Interviewer: What surface does the binder cover on this target, a bacterial RNA-binding protein?

Designer: A mostly helical patch, where methionines and other hydrophobic side chains lie among glycines, lysines and glutamates. The binder is a nanobody, and it approaches with its three CDR loops.

Interviewer: The target sequence is MSKRENDSISIEDLMQLFIKENNLTKGMQKIKIEETWSKMMGPGVATHTSAVKLQNKTLLIHLTSSVLREELSYGKEKIIKMMNEEIGEEIITKLMLV

The starting nanobody, numbered sequentially rather than by an antibody scheme, is QVQLVESGGGLVQPGGSLRLSCVASGFTVGDYRMNWFRQAPGKEREFVAGVNGVVTISYYADSVKGRFTVSRDDAKNTVYLQMNSLKPEDTGVYYCKREGTRRHPDLWGQGTQVTVSS

A model of the two together, with the target as the first chain:
């Protein structure tokens, strides 16, 4: 049995591990959401999508085309349903087109 | 019994036009992303054009932009490909595809032959 201080982990070390793990989880979720968006919406929409973000169950889609933004605005609920069904869980409750 | 049946192919001279139809059975075309592909002899299938199922947004391969138009008639459950200014390099078998989802696999039609030749 050892009682050396090298057997303990500092608060700073624990905070860095937590931050690193959290960033990996957000990175994996971002990739999955981006892939699902591109798959379900297709090249015409994907080509004009500059960013895809999920924050607090809100899917934020940055579009480079105002015409496309207007067209998608009429289908927000269908888009949310389609995305959640493809993901396999209801992680999106709101869609913001910016 | 889901299926896609293409029609409208044929022999046409360069510069001519054809309209292909893809009639769907067993599902609603407006619920899926629907694409057209083509395959020339000895080559792999290549994307031509498609339409999003959620919104009416069409997209095209660079080689056909400005010449081809994809459209959807929900009342007839049919997807169309209007092909104008046809070139010999447009020759091939044209396939309609329903893009798969997590719960439903890709679905292909049988194809319709398009030949552009003098």
């Amino acid at each position: 049995m050892s009682k050396r201080e090298n057997d303990s982990i500092s608060i700073e070390d624990l905070m860095q591990l937590f931050i690193k793990e959290n960033n990996l989880t957000k990175g994996m979720q971002k990739i999955k959401i981006e892939e699902t968006w591109s798959k379900m919406m297709g090249p015409g929409v994907a080509t004009h999508t500059s960013a895809v973000k999920l924050q607090n169950k809100t899917l934020l889609i940055h579009l480079t085309s105002s015409v496309l933004r207007e067209e998608l605005s009429y289908g927000k609920e269908k888009i949310i349903k389609m995305m959640n069904e493809e993901i396999g869980e209801e992680i999106i409750t709101k869609l913001m087109l910016v | 019994q889901v299926q896609l049946v293409e029609s409208g192919g044929g022999l046409v001279q360069p510069g001519g036009s054809l309209r292909l139809s893809c009639v769907a059975s067993g599902f609603t075309v407006g619920d899926y992303r629907m694409n057209w592909f083509r395959q020339a002899p000895g080559k792999e299938r290549e994307f031509v054009a498609g339409v999003n199922g959620v919104v009416t947004i069409s997209y095209y391969a660079d080689s056909v932009k400005g010449r081809f138009t994809v459209s959807r008639d929900d009342a007839k459950n049919t997807v169309y490909l209007q092909m104008n200014s046809l070139k010999p390099e447009d020759t091939g078998v044209y396939y309609c595809k329903r893009e798969g989802t997590r719960r439903h696999p890709d679905l292909w039609g049988q194809g319709t032959q398009v030949t552009v030749s003098s």

What kind of evidence do we have?

Designer: Every structure and every change in binding here is computed, not measured. Each step is compared with the baseline, the best design so far.

Interviewer: Take p.Gly30Lys in CDR1, with p.Asn52Tyr and p.Tyr59Val in CDR2.

Designer: Predicted binding is greatly reduced. In the baseline, Gly30's backbone hydrogen-bonds to target Lys78, Asn52 to the backbone of target Met41, and Tyr59 lies against target Pro43 and Gly44. The variant has no reliable pose, so crowding at 52 or lost coverage at 59 is only a guess.

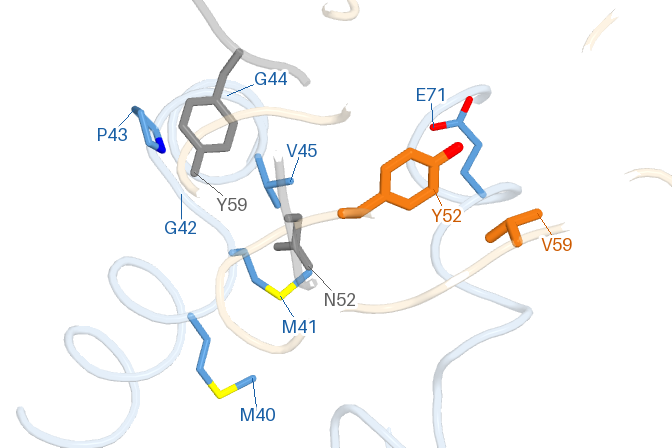
p.Asn52Tyr and p.Tyr59Val near target Met41, Pro43 and Gly44, with old side chains gray, new ones orange and target residues blue. Only one of the repeated predictions is pictured each time, with dashes for its possible hydrogen bonds; the text follows the consensus of the predictions, so the two can differ.

Interviewer: What about p.Val54Asp, p.Val55Tyr and p.Tyr59Leu, plus p.Arg102Tyr in CDR3?

Designer: Computed binding goes down sharply, and the placement is uncertain. Val54 normally nestles against target Lys78, Ile79 and Met82, where burying a charge could be costly. Val55's contact with target Leu72 and Arg102's hydrogen bonds to target Glu85 and Glu86 are also at stake.

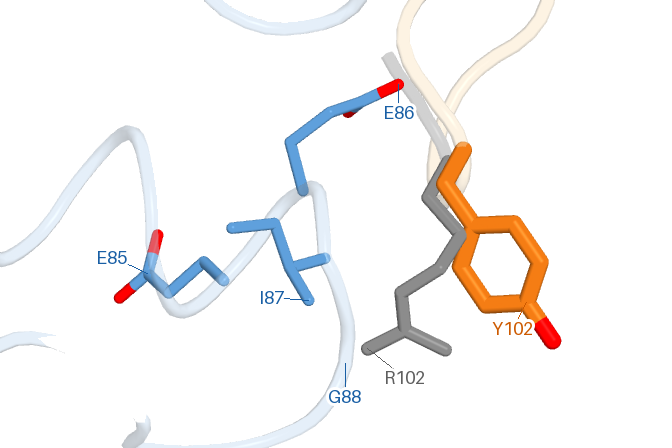
p.Arg102Tyr, overlaid on the baseline pose, near target Glu85 and Glu86.

Interviewer: And p.Asn52Thr with p.Val55Gly?

Designer: The modelled interaction gets stronger, making this the baseline. Thr52 gives up the hydrogen bond and only grazes target Met41 and Val45, while Gly55 loses the packing on target Leu72. Those contacts don't explain the gain; perhaps the pair lets CDR2 settle more comfortably.

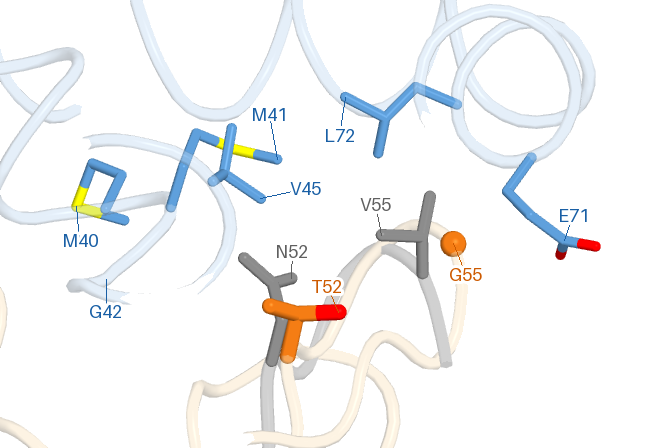
p.Asn52Thr and p.Val55Gly near target Met41, Val45 and Leu72.

Interviewer: Next come p.Gly30Glu, p.Ile57Thr, p.Gly100Leu and p.Thr101Val.

Designer: That is a far poorer predicted binder, with no dependable pose. Ile57 in CDR2 rests on target Val45, Leu68 and Glu71, and a smaller, polar threonine may cover them less well. The other substitutions could contribute too.

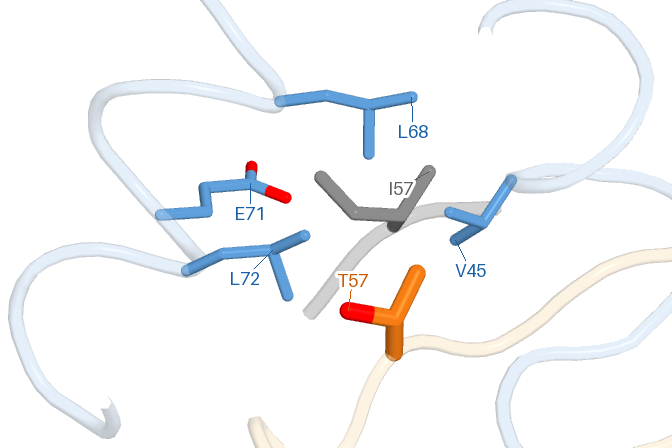
p.Ile57Thr near target Val45, Leu68 and Glu71.

Interviewer: How do p.Arg33Ile, p.Val54Asp, p.Gly100Trp and p.Arg102Tyr fare?

Designer: They are expected to reduce affinity severely. Isoleucine cannot reproduce the side-chain hydrogen bond that Arg33, in CDR1, could offer the backbone of target Lys39, and Val54 and Arg102 go as well. With no trustworthy pose, the causes stay entangled.

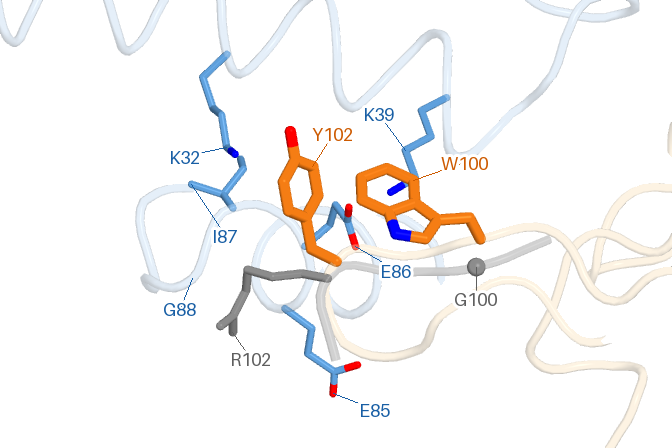
p.Arg102Tyr and p.Gly100Trp, overlaid on the baseline pose, near target Lys39, Glu85 and Glu86.

Interviewer: What happens with p.Gly53Asp and p.Tyr59Val?

Designer: Predicted binding drops steeply, and the complex is unresolved. Gly53 only brushes target Lys78, but aspartate would bring charge close to the target's methionines. Valine also lacks the broad ring that covers target Pro43 and Gly44. Either could matter.

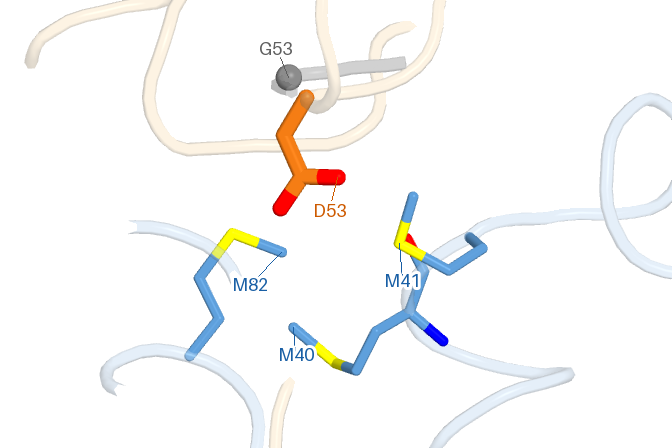
p.Gly53Asp, overlaid on the baseline pose, near target Met40, Met41 and Met82.

Interviewer: Consider p.Val54Arg, p.Gly55Met and p.Thr101Ser.

Designer: The modelled interaction gets much weaker, without a credible pose. Val54 fits against target Gly75, Lys78, Ile79 and Met82, a largely nonpolar site that probably suits arginine no better than aspartate. Gly55 and Thr101 make only glancing contacts, though their replacements may also count.

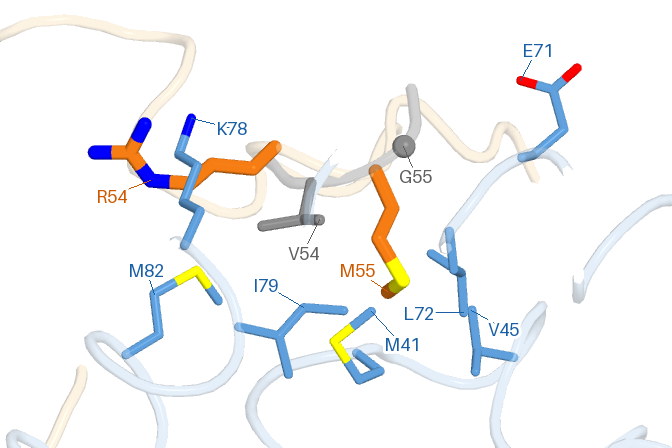
p.Val54Arg and p.Gly55Met, overlaid on the baseline pose, near target Leu72, Ile79 and Met82.

Interviewer: And p.Asp31Ser, p.Arg33Glu, p.Gly53Leu and p.Thr101Leu?

Designer: Computed binding falls a long way, with no convincing placement. Serine cannot form Asp31's salt bridge to target Lys78, and glutamate cannot donate a side-chain hydrogen bond to the backbone of target Lys39. Neither loss is tested alone.

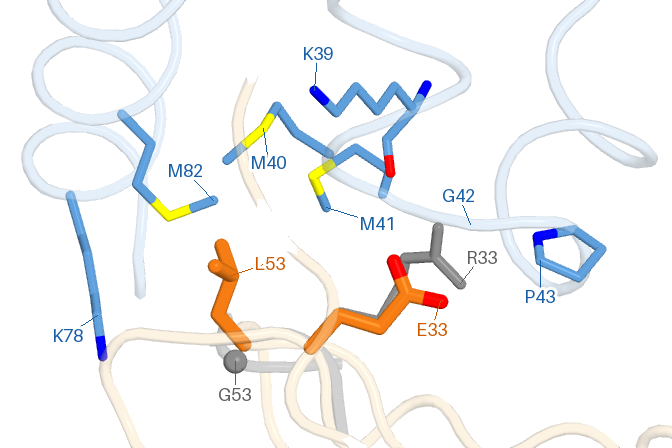
p.Arg33Glu and p.Gly53Leu, overlaid on the baseline pose, near target Lys39, Gly42 and Met82.

Interviewer: Now p.Gly53Leu, p.Ile57Val, p.Tyr59Thr and p.Thr101Ser.

Designer: Predicted binding is heavily reduced, and the pose is again doubtful. Ile57 and Tyr59 both shrink, which plausibly thins the packing along target Pro43, Gly44 and Val45, while leucine adds bulk at 53.

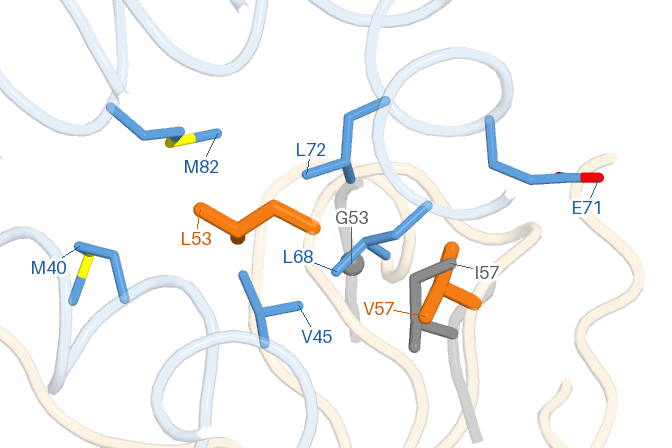
p.Ile57Val and p.Gly53Leu near target Val45, Leu68 and Met82.

Interviewer: What of p.Gly30Ser, p.Gly53Pro and p.Asp106Glu?

Designer: This is a better predicted binder and becomes the baseline. Where Gly53 merely skimmed target Lys78, Pro53 makes a backbone hydrogen bond to it and packs against target Met82. Val54 trades Met82 for target Leu72. Ser30 keeps the backbone bond to Lys78, and position 106, in CDR3, still has no lasting contact. Proline's compact ring may stiffen the loop and fill space, but it isn't tested alone.

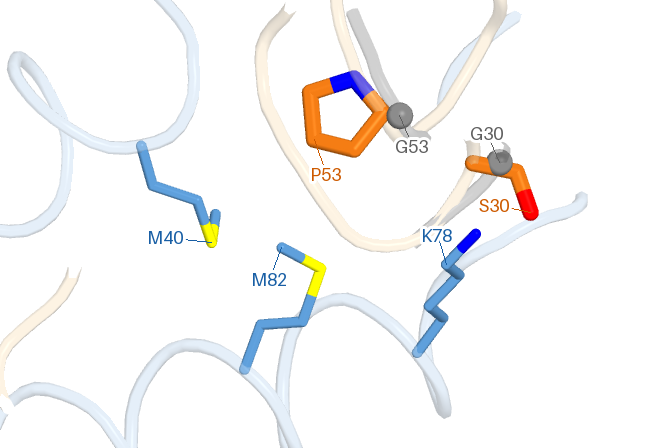
p.Gly53Pro and p.Gly30Ser near target Lys78 and Met82.

Interviewer: Then p.Arg33Glu, p.Ile57Gly and p.Tyr59Asp?

Designer: A large reduction in affinity is expected, and no pose is reliable. Arg33, Ile57 and Tyr59 together cover the target's stretch from Lys39 to Val45. Two acids and a glycine presumably offer it little.

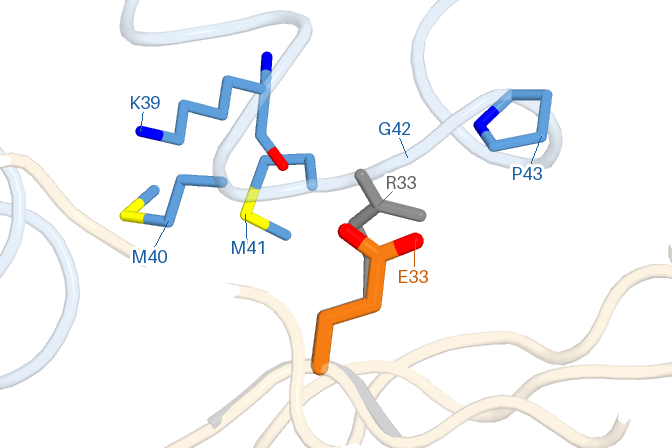
p.Arg33Glu, overlaid on the baseline pose, near target Lys39 and Gly42.

Interviewer: How about p.Asp31Asn with p.Gly100Pro?

Designer: Predicted binding is essentially unchanged, so the baseline stays. Asn31 loses the salt bridge and just brushes target Lys78 and Met82; Pro100, like glycine, hardly reaches target Lys39. The bridge seems dispensable, perhaps because water competes for such charges.

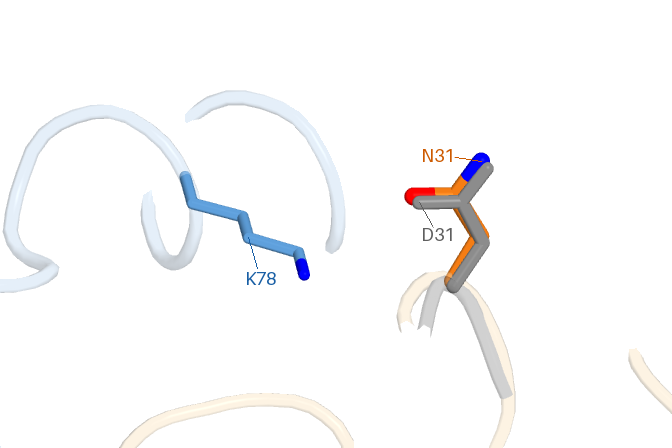
p.Asp31Asn near target Lys78.

Interviewer: And p.Gly100Pro with p.His104Asn?

Designer: Computed binding holds about level, and neither is kept. Position 100 still only grazes target Lys39, and neither residue at 104 engages the target steadily, so little changes at the interface.

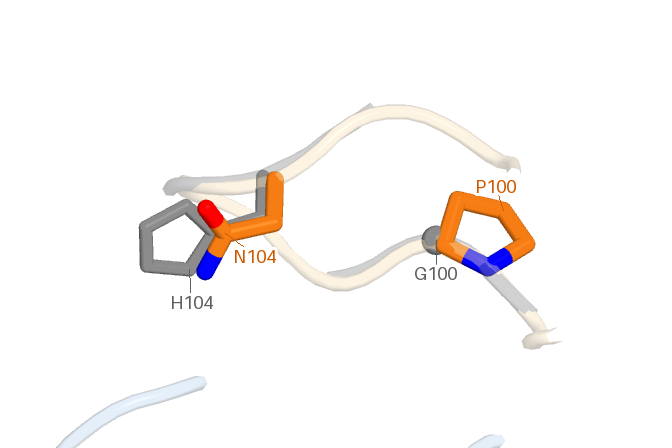
p.Gly100Pro and p.His104Asn, with no target residue close enough to be drawn.

Interviewer: What do p.Ile57Gln and p.Gly100Glu do?

Designer: The modelled interaction gets weaker. Yet Gln57 keeps the packing on target Val45 and Leu68 and adds a hydrogen bond to target Glu71, while Glu100 gains a salt bridge with target Lys39. The contacts alone don't explain the loss. Possibly the new bonds fail to repay the cost of stripping water from polar groups.

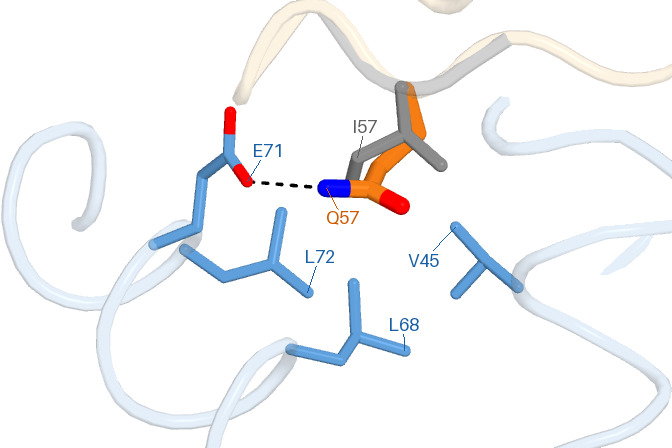
p.Ile57Gln near target Val45, Leu68 and Glu71.

Interviewer: Take p.Gly55Trp, p.Ile57Leu, p.Tyr59Asn and p.Arg102Lys.

Designer: Predicted binding is much reduced, with no believable pose. Lysine keeps the charge but lacks the flat, multi-donor group of Arg102, which bonds to the backbone of target Glu85. With three CDR2 substitutions alongside, including a very bulky one at 55, I can't single it out.

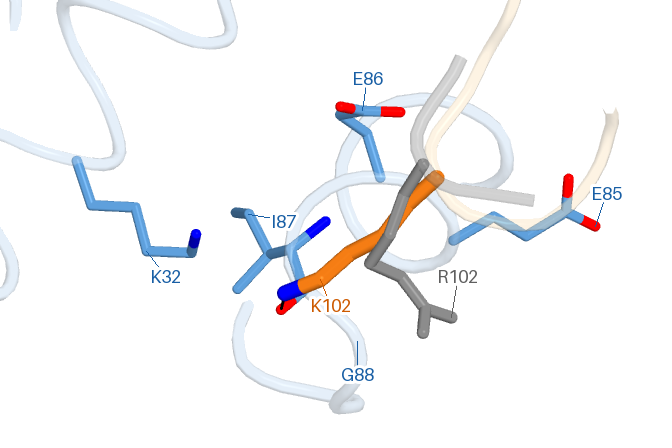
p.Arg102Lys near target Glu85, Glu86 and Gly88.

Interviewer: What about p.Asp31Glu, p.Thr52Met and p.Thr101Ser?

Designer: Computed binding goes far down. Met52 packs on target Met41 more than threonine does, and Arg33 and Thr56 gain contacts. But Glu31 loses the salt bridge, Ser30 its bond to target Lys78, and Arg102 its bond to target Glu85, while Ser101 remains marginal. A larger residue at 52 may nudge the binder out of position.

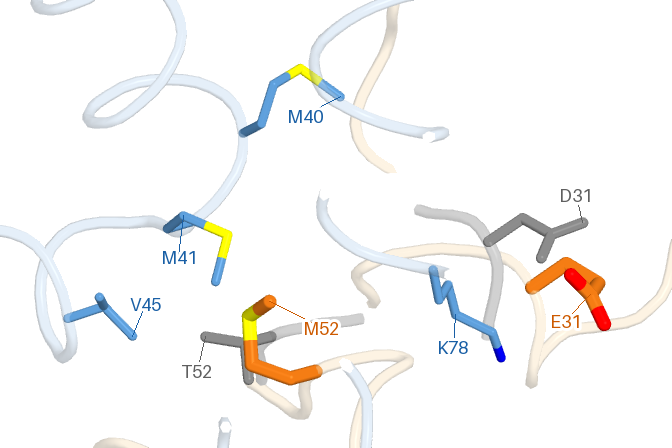
p.Thr52Met and p.Asp31Glu near target Met41 and Lys78.

Interviewer: Next are p.Ser30Tyr, p.Asp31Leu, p.Ile57Tyr and p.Thr101Arg.

Designer: This is a much poorer predicted binder. Tyr30 and Leu31 replace polar bonds to target Lys78 with packing, Tyr57 leaves target Val45 for Gly44 and His48, and Arg101 reaches target Met82. Meanwhile Pro53 and Val54 lose their hold on Lys78, and Arg102 its bond to target Glu85. The added bulk seems to rearrange the interface at the expense of these anchors.

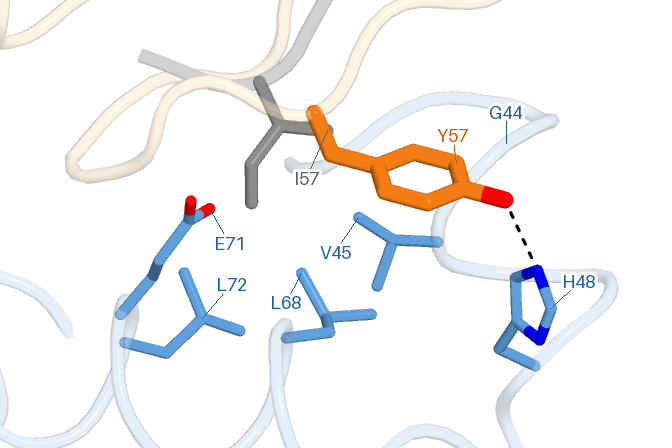
p.Ile57Tyr near target Gly44, Val45, His48 and Leu68.

Interviewer: And p.Asp31Asn, p.Thr56Asn, p.Gly100Pro and p.His104Asn?

Designer: Together they are expected to enhance affinity, and they enter the baseline. Asn31 again gives up the salt bridge to target Lys78, and the other three make no persistent contact, so the gain has no evident explanation there. Only p.Thr56Asn, in CDR2, is absent from the earlier neutral pairs, but the combination is new too, so it cannot take the credit.

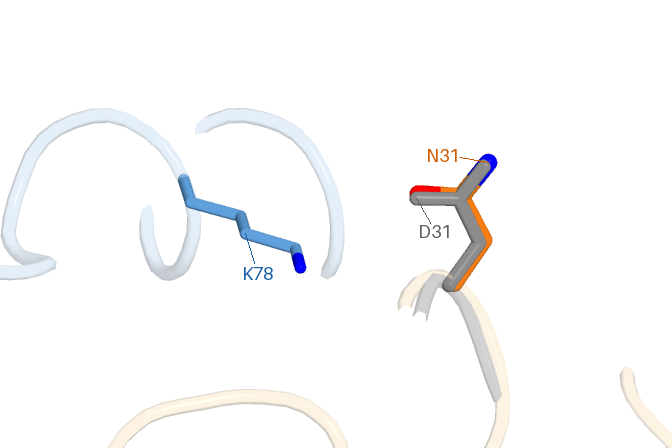
p.Asp31Asn near target Lys78.

Interviewer: What happens with p.Val54Pro, p.Gly55Met and p.Tyr59Met?

Designer: The modelled interaction weakens greatly. Pro54 lacks valine's contact with target Leu72, Met55 reaches target Tyr74, and Met59 still covers target Pro43 and Gly44. Despite some new contacts nearby, Pro53 loses its bond to target Lys78, and Ile57 slips off target Val45 and Glu71. Consecutive prolines followed by a bulkier residue may distort CDR2.

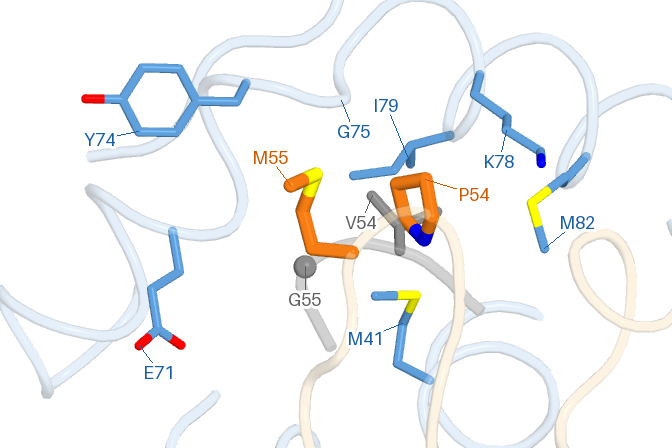
p.Val54Pro and p.Gly55Met near target Tyr74, Gly75, Lys78 and Ile79.

Interviewer: Which design comes out best overall?

Designer: The one carrying p.Gly30Ser, p.Asp31Asn, p.Asn52Thr, p.Gly53Pro, p.Val55Gly, p.Thr56Asn, p.Gly100Pro, p.His104Asn and p.Asp106Glu. Its predicted binding is greatly improved over the start, and its interface is modelled with confidence.

Its sequence is QVQLVESGGGLVQPGGSLRLSCVASGFTVSNYRMNWFRQAPGKEREFVAGVTPVGNISYYADSVKGRFTVSRDDAKNTVYLQMNSLKPEDTGVYYCKREPTRRNPELWGQGTQVTVSS

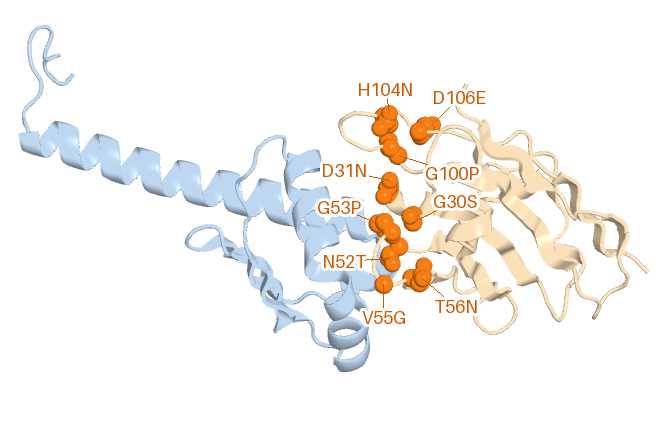
The whole final complex, with the target pale blue, the binder pale orange and side chains that differ from the start as orange spheres.

Interviewer: So what does this target want from a binder?

Designer: The predictions favor a compact, largely hydrophobic CDR2: Thr52 on target Met41, Pro53 on target Met82, Val54 against target Leu72, Gly75, Lys78 and Ile79, and glycine at 55. Beside them, Ile57 covers target Val45 and Leu68, and Tyr59's ring lies over target Pro43 and Gly44.

Around that core they favor hydrogen bonds involving backbone atoms: Ser30 and Pro53 to target Lys78, Arg33 to target Lys39, and Arg102 to target Glu85 and Glu86. Arg103 adds a salt bridge with Glu85, while position 31 manages without a charge.

They disfavor bulk at 52 and 55, charge at 53 and 54, and replacing Arg33, Ile57, Tyr59 or Arg102, though these lessons all come from grouped substitutions. Extra contacts alone do not improve predicted binding, especially when existing anchors are lost.